Target, the phosphate regulon transcriptional regulator PhoB from Gammaproteobacteria (possibly a single domain): MILALHRVMTGDNPLDMGPTEFKLLHFFMTHPERVYSREQLLNHVWGTNVYVEDRTVDVHIRRLRKALEHSGHDRMVQTVRGTGYRFSTRF

Starting nanobody, numbered sequentially along its chain: QVQLQESGGGLVQSGGSLRLSCAASRNDVDIFEMGWYRQAPGNQRELVASIFNGFIMVYVDSVKGRFTISRDIAENTVYLQMNSLNPEDTAVYYCKGQALLRGEIYEYWGKGTQVTVSS

Predicted complex (target, then binder):
Amino acid sequence: MILALHRVMTGDNPLDMGPTEFKLLHFFMTHPERVYSREQLLNHVWGTNVYVEDRTVDVHIRRLRKALEHSGHDRMVQTVRGTGYRFSTRF
Amino acid sequence: QVQLQESGGGLVQSGGSLRLSCAASRNDVDIFEMGWYRQAPGNQRELVASIFNGFIMVYVDSVKGRFTISRDIAENTVYLQMNSLNPEDTAVYYCKGQALLRGEIYEYWGKGTQVTVSS
């Protein structure tokens, strides 16, 4: 799988994140500025044939934000209250 | 319409270096991703490196530590510094860009530039 063979960097610093956080980040970076519900994120990142509770998305969002925190890029992963999450290249 | 123009390809000996450049024809379009793909004869086109927003870079494992992607946001130009080249890196290298225009995502490709690494 393409995602399993990649490394992620910010500047000269490698980002340390699990495979799920990488998949989530990659989905967000390739679909900027759109709000996705937890269910939509489950379908796109975990797949349609995997049962996972919606709140699991929140756990992985938190882990993704933590992985991005050092570089300040955690701000790009935004909560849209009552709706879901968005990756924004504008702030 | 965005057009991507690659430059910097050529013939180099094993262990050598090349620097690829790719310029977008416009700098007033939000190109949120620029990157490089390569295709060797008989193979599928594969991702080499992408850069998002000038700061987040993704590399395929096979080029880790040898290739560096960077971007000049103001000029909408992406670079690929390729060091420690070996014959397995021989391919046509294509520039790719993705832009957000009025809520829609558009994908653009350059014509490609040949990189040949001799032993």

The site on PhoB combined an exposed strand around Arg7 and Met9, a helix carrying Phe22, Met29 and Thr30, the loop after it, and a patch including His73, Phe87 and Thr89. The binder approached mainly through CDR2, flanked by CDR1 and CDR3. All structures and binding effects here are model predictions, not experimental findings.

## Variant 1

p.Glu33Leu + p.Val58Ile gave a large predicted gain. In CDR1, Glu33 had only grazed target Thr30, whereas leucine packed against it. In CDR2, Ile58 kept valine's contact with target Phe22 and reached Met29 in place of His6. Added hydrophobic surface probably suited this helix, though neither replacement could be credited alone. This became the template.

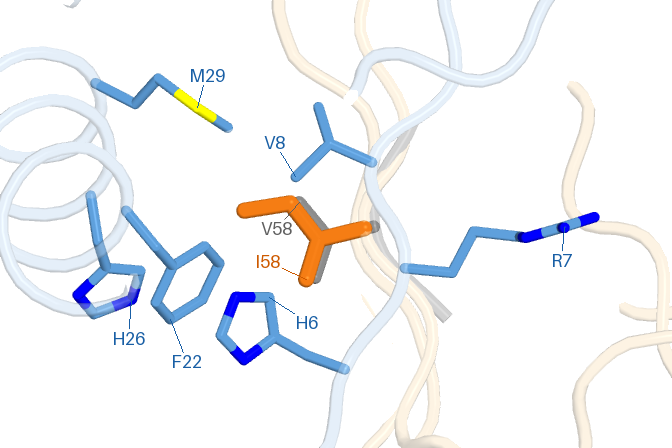
p.Val58Ile near target His6, Phe22 and Met29, with the old side chain gray, the new one orange and target residues blue. Dashes in these pictures mark polar contacts in a single prediction; some don't hold up in repeat predictions, and the text doesn't count them.

## Variant 2

p.Phe32Tyr + p.Gln98Ser left predicted binding about unchanged. Tyr32 stayed against target Pro32 and hydrogen-bonded to the Thr30 backbone, while the short Ser98 in CDR3 lost glutamine's bond to that backbone. The effects may have cancelled, and the template stayed.

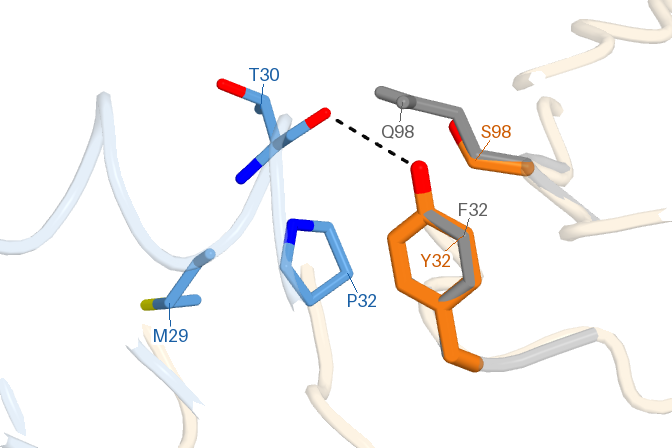
p.Phe32Tyr + p.Gln98Ser beside target Met29, Thr30 and Pro32.

## Variant 3

With p.Leu33Glu + p.Met57Lys, the binder was predicted to bind much more weakly. Glutamate gave up leucine's packing on target Thr30, and binder Gln98 lost its hydrogen bond there. Lys57 retained the backbone pairing with target Met9, but not methionine's packing on Met9 and Gly11. Both replacements traded nonpolar contact for charge.

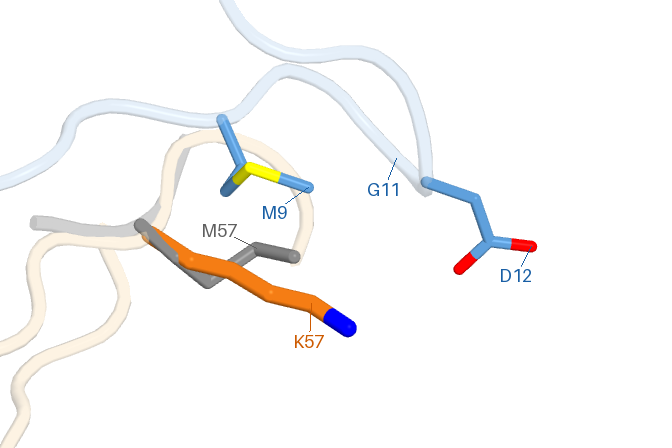
p.Met57Lys near target Met9, Gly11 and Asp12.

## Variant 4

p.Phe52Trp was computed to be unfavorable. Phe52 in CDR2 had rested against target Met29, Pro32, Phe87 and Thr89. Tryptophan exchanged Pro32 for Met76 and added a hydrogen bond to the Met29 backbone, but its larger ring may have crowded the site.

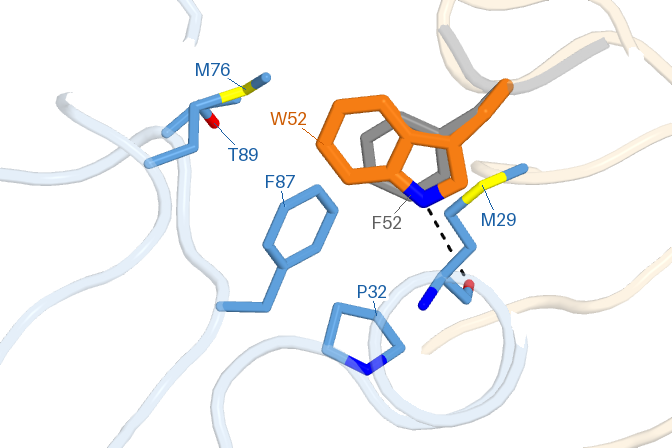
p.Phe52Trp among target Met29, Pro32, Met76, Phe87 and Thr89.

## Variant 5

p.Phe52Ile + p.Ile56Thr produced a large predicted loss. The complex could not be modelled reliably, so the new contacts were unknown. Binder Ile56 had packed against target Met29, His73 and Met76, a largely hydrophobic patch that threonine might cover poorly, but either replacement could have been responsible.

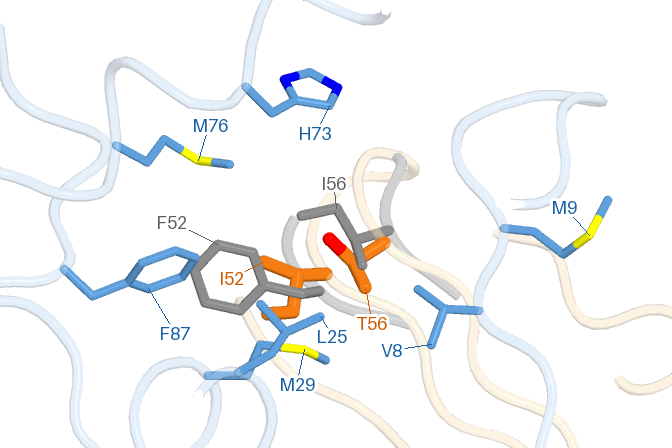
p.Phe52Ile + p.Ile56Thr overlaid on the template's pose, near target Met29, His73, Met76 and Phe87.

## Variant 6

p.Ile58Thr + p.Gly103Asp was computed to be strongly unfavorable. The binder docked differently: position 58 left target Phe22 and Met29 for Leu15, and position 103 in CDR3, formerly just brushing Arg34, made a backbone hydrogen bond to Lys23. Losing a hydrophobic anchor or a flexible glycine could have unsettled the original arrangement.

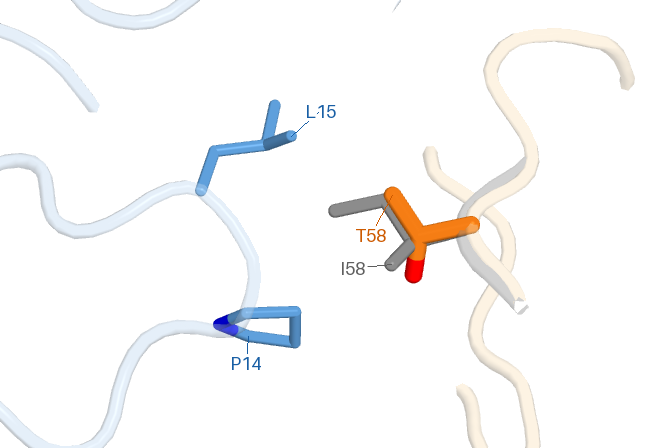
p.Ile58Thr near target Pro14 and Leu15, with the template overlaid on the new pose.

## Variant 7

p.Phe52Tyr brought a predicted loss. Tyrosine touched the same target residues as phenylalanine, so the contacts did not explain it. As with tryptophan, extra bulk was a possible cause.

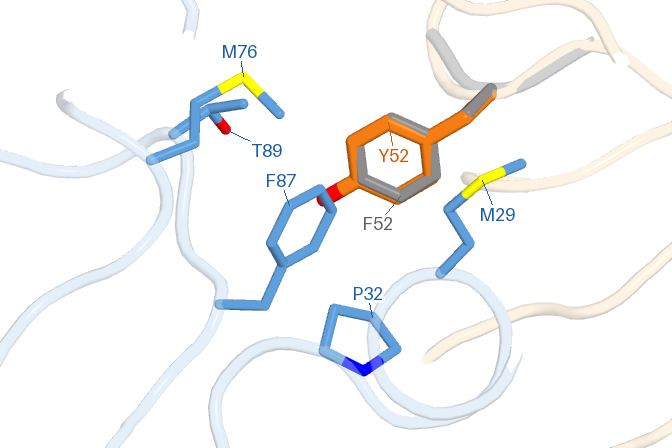
p.Phe52Tyr among target Met29, Pro32, Phe87 and Thr89.

## Variant 8

The pair p.Leu33Arg + p.Ile105Val was predicted to bind far more weakly. Arg33 still reached target Thr30, but binder Gln98 lost its hydrogen bond there, as it had in the Glu33 variant. In CDR3, the shorter Val105 also gave up isoleucine's packing on target His31 and Arg34, so charge was not the only suspect.

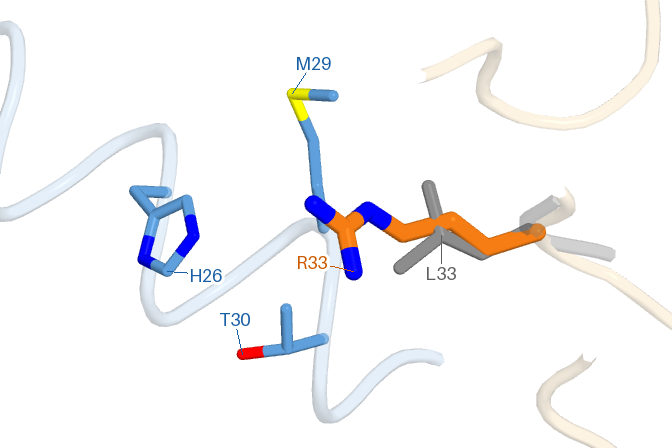
p.Leu33Arg beside target His26, Met29 and Thr30.

## Variant 9

p.Gln98Met was computed to be roughly neutral. Methionine preserved the packing on target Thr30 without glutamine's hydrogen bond, suggesting that this bond was dispensable when the contact remained. The template was kept.

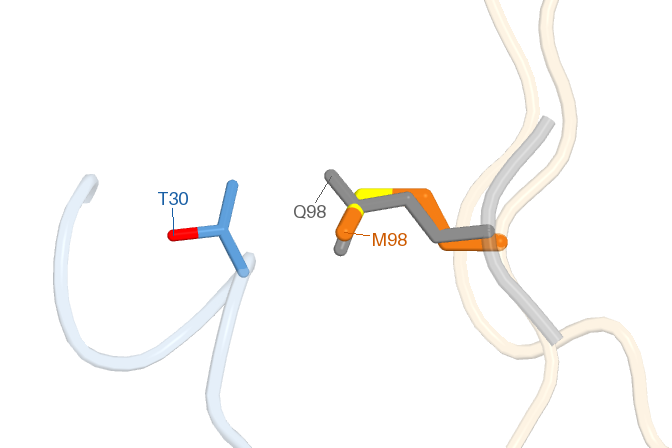
p.Gln98Met beside target Thr30.

## Variant 10

For p.Phe52Tyr + p.Met57Lys, the result was a predicted loss. Tyr52 kept phenylalanine's contacts, Lys57 again retained only its backbone pairing with target Met9, and binder Asp61 gained a salt bridge to target Arg7. The outcome resembled that of Tyr52 alone, hinting that Glu33 had caused much of the large loss in variant 3.

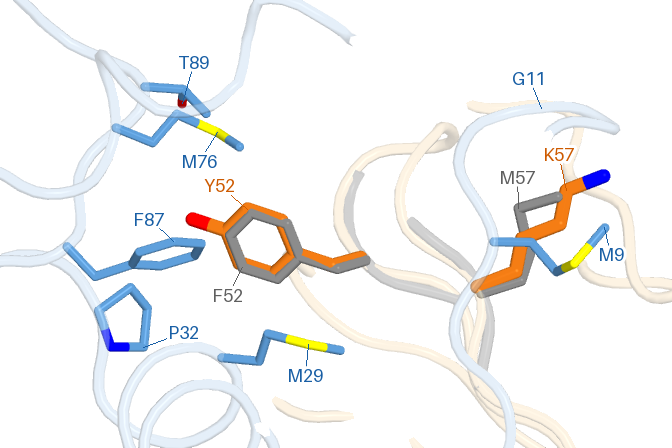
p.Phe52Tyr + p.Met57Lys with target Met9, Gly11, Met29 and Phe87.

## Variant 11

p.Leu33Ile + p.Glu104Ile made little difference to predicted binding. Ile33 packed on target Met29 rather than Thr30, while Ile104 in CDR3 lost glutamate's salt bridge to target Arg34 and found no lasting contact. That bridge appeared nonessential here, and the template stood.

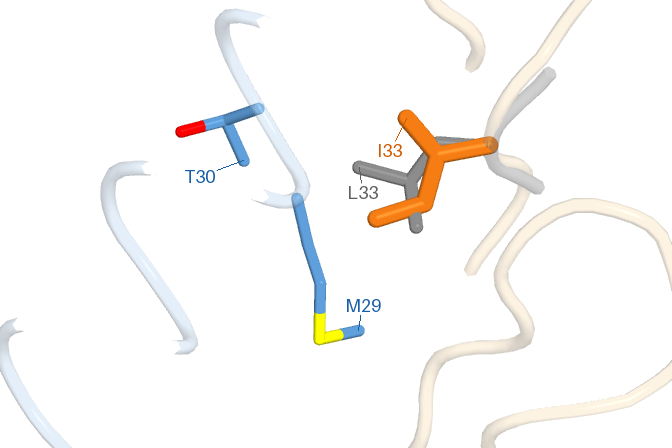
p.Leu33Ile beside target Met29 and Thr30.

## Variant 12

A large predicted loss followed p.Met57Tyr + p.Tyr59Gly. No dependable binding mode emerged. Binder Met57 and Tyr59 had paired their backbones with target Met9 and Arg7, and both had packed on Met9. Glycine removes a side chain and favors strands poorly, which may have loosened this pairing, although Tyr57 could also have contributed.

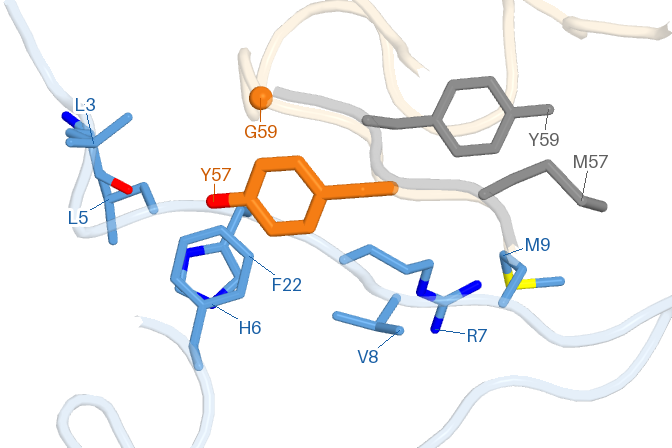
p.Met57Tyr + p.Tyr59Gly overlaid on the template's pose, along target Arg7, Val8 and Met9.

## Variant 13

With p.Phe52Asn, the binder was predicted to bind more tightly. Asparagine kept only target Met29 among the ring's contacts, but its neighbors shifted: binder Gly54 gained a backbone hydrogen bond to target His73, Met57 reached Thr10, and Phe55 came off His73. A small polar residue may have let CDR2 settle better than the aromatics did. This became the new template.

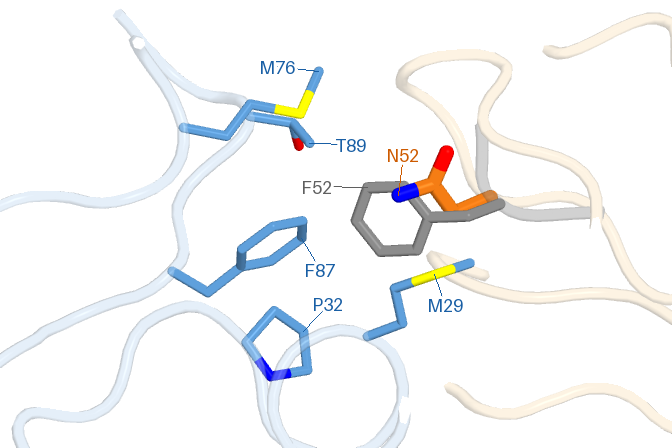
p.Phe52Asn among target Met29, Pro32, Phe87 and Thr89.

## Variant 14

p.Asn52Phe + p.Ile58Leu was computed to be very unfavorable. Phe52 recovered its old contacts, but the bond from binder Gly54 to target His73 disappeared, as did Ile56's packing on Leu25 and Met57's on Thr10. Leu58 kept target Phe22 and Met29 while exchanging His6 for Val8. The drop exceeded the previous gain, suggesting that leucine also fitted less well.

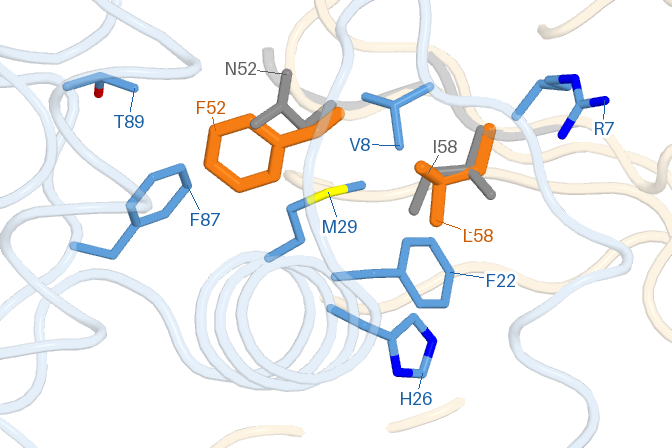
p.Asn52Phe + p.Ile58Leu near target Val8, Phe22, Met29 and Phe87.

## Variant 15

p.Met57Pro caused a large predicted loss. Methionine had packed along target Met9, Thr10 and Gly11 and paired its backbone with Met9. Proline lacks the amide hydrogen used in strand pairing, a likely reason why this variant could not be placed with confidence.

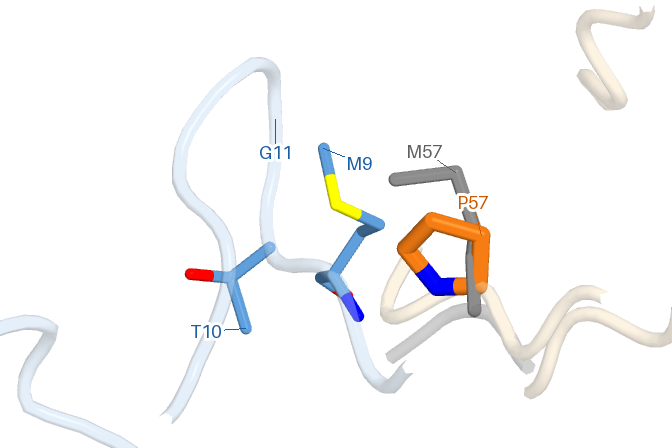
p.Met57Pro overlaid on the template's pose, beside target Met9, Thr10 and Gly11.

## Variant 16

The p.Gly54Pro variant was predicted to bind much more weakly. Proline kept the backbone bond to target His73 and added packing on Met76 and Thr89, but binder Asn53 lost its hydrogen bond to Thr89. The rigid ring probably strained a turn that suited glycine.

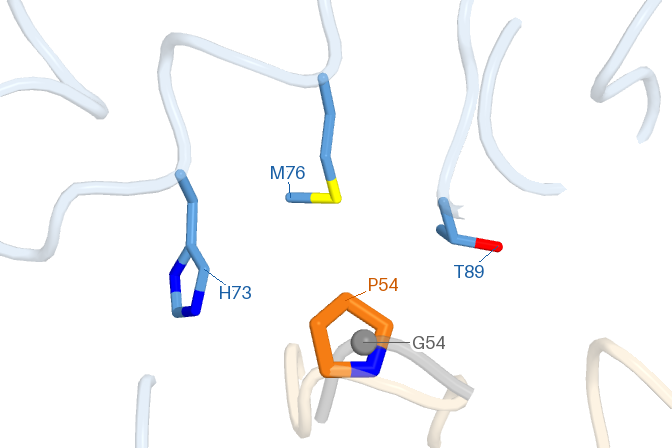
p.Gly54Pro near target His73, Met76 and Thr89.

## Variant 17

p.Leu33Ile + p.Phe55Tyr came out as a large predicted loss. Ile33 held target Met29 but lost Thr30, and Tyr55, like phenylalanine, only skimmed target Met9 through Gly11, no longer brushing His73. Such small contact changes did not explain the drop. Ile33's earlier tolerance cast suspicion on Tyr55, though that was on a different template.

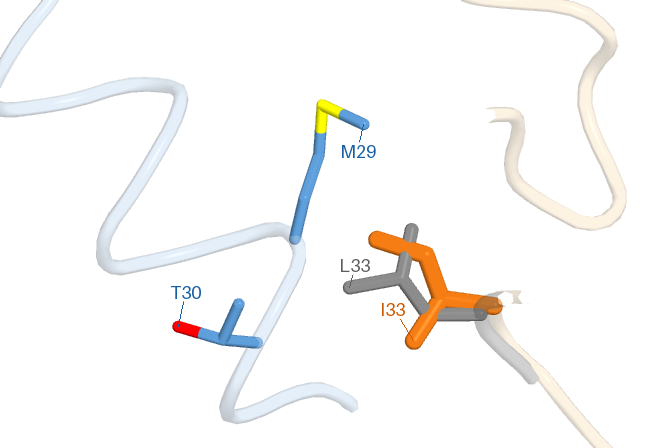
p.Leu33Ile beside target Met29 and Thr30.

## What the predictions favor

Variant 13 was the best overall, carrying p.Glu33Leu + p.Phe52Asn + p.Val58Ile, with a confidently modelled interface and a large predicted gain over the start.

Final sequence: QVQLQESGGGLVQSGGSLRLSCAASRNDVDIFLMGWYRQAPGNQRELVASINNGFIMIYVDSVKGRFTISRDIAENTVYLQMNSLNPEDTAVYYCKGQALLRGEIYEYWGKGTQVTVSS

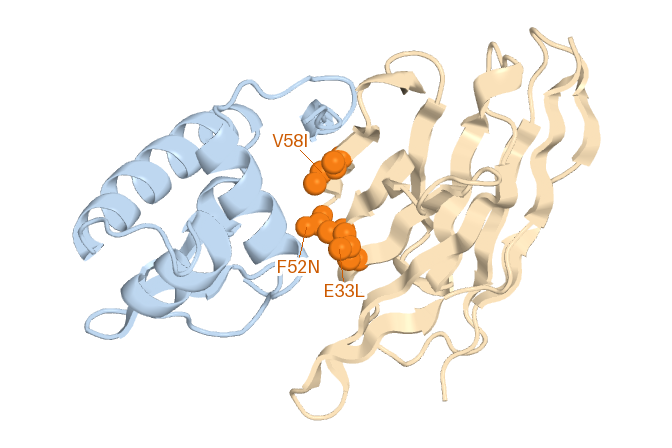
The final complex, with the target pale blue, the binder pale orange and side chains that differ from the start as orange spheres.

The predictions favor a binder that pairs with PhoB's exposed strand and covers the neighboring helix. The backbones of binder Met57, Tyr59 and Asp61 bonded to target Met9, Arg7 and Leu5, so this stretch should remain strand-compatible. Aliphatic side chains suit the helix: Leu33 on target Met29 and Thr30, Ile56 on Leu25 and Met29, and Ile58 on Phe22 and Met29. The CDR2 turn favors small Asn52 and flexible Gly54, with Asn53 bonding to target Thr89. Binder positions 32, 98 and 104 appeared more tolerant.

The predictions argue against aromatics at binder position 52 and proline at 54 or 57. On the weaker evidence of paired replacements, they also discourage charge at 33, threonine at 56 or 58, leucine at 58, tyrosine at 55 and glycine at 59.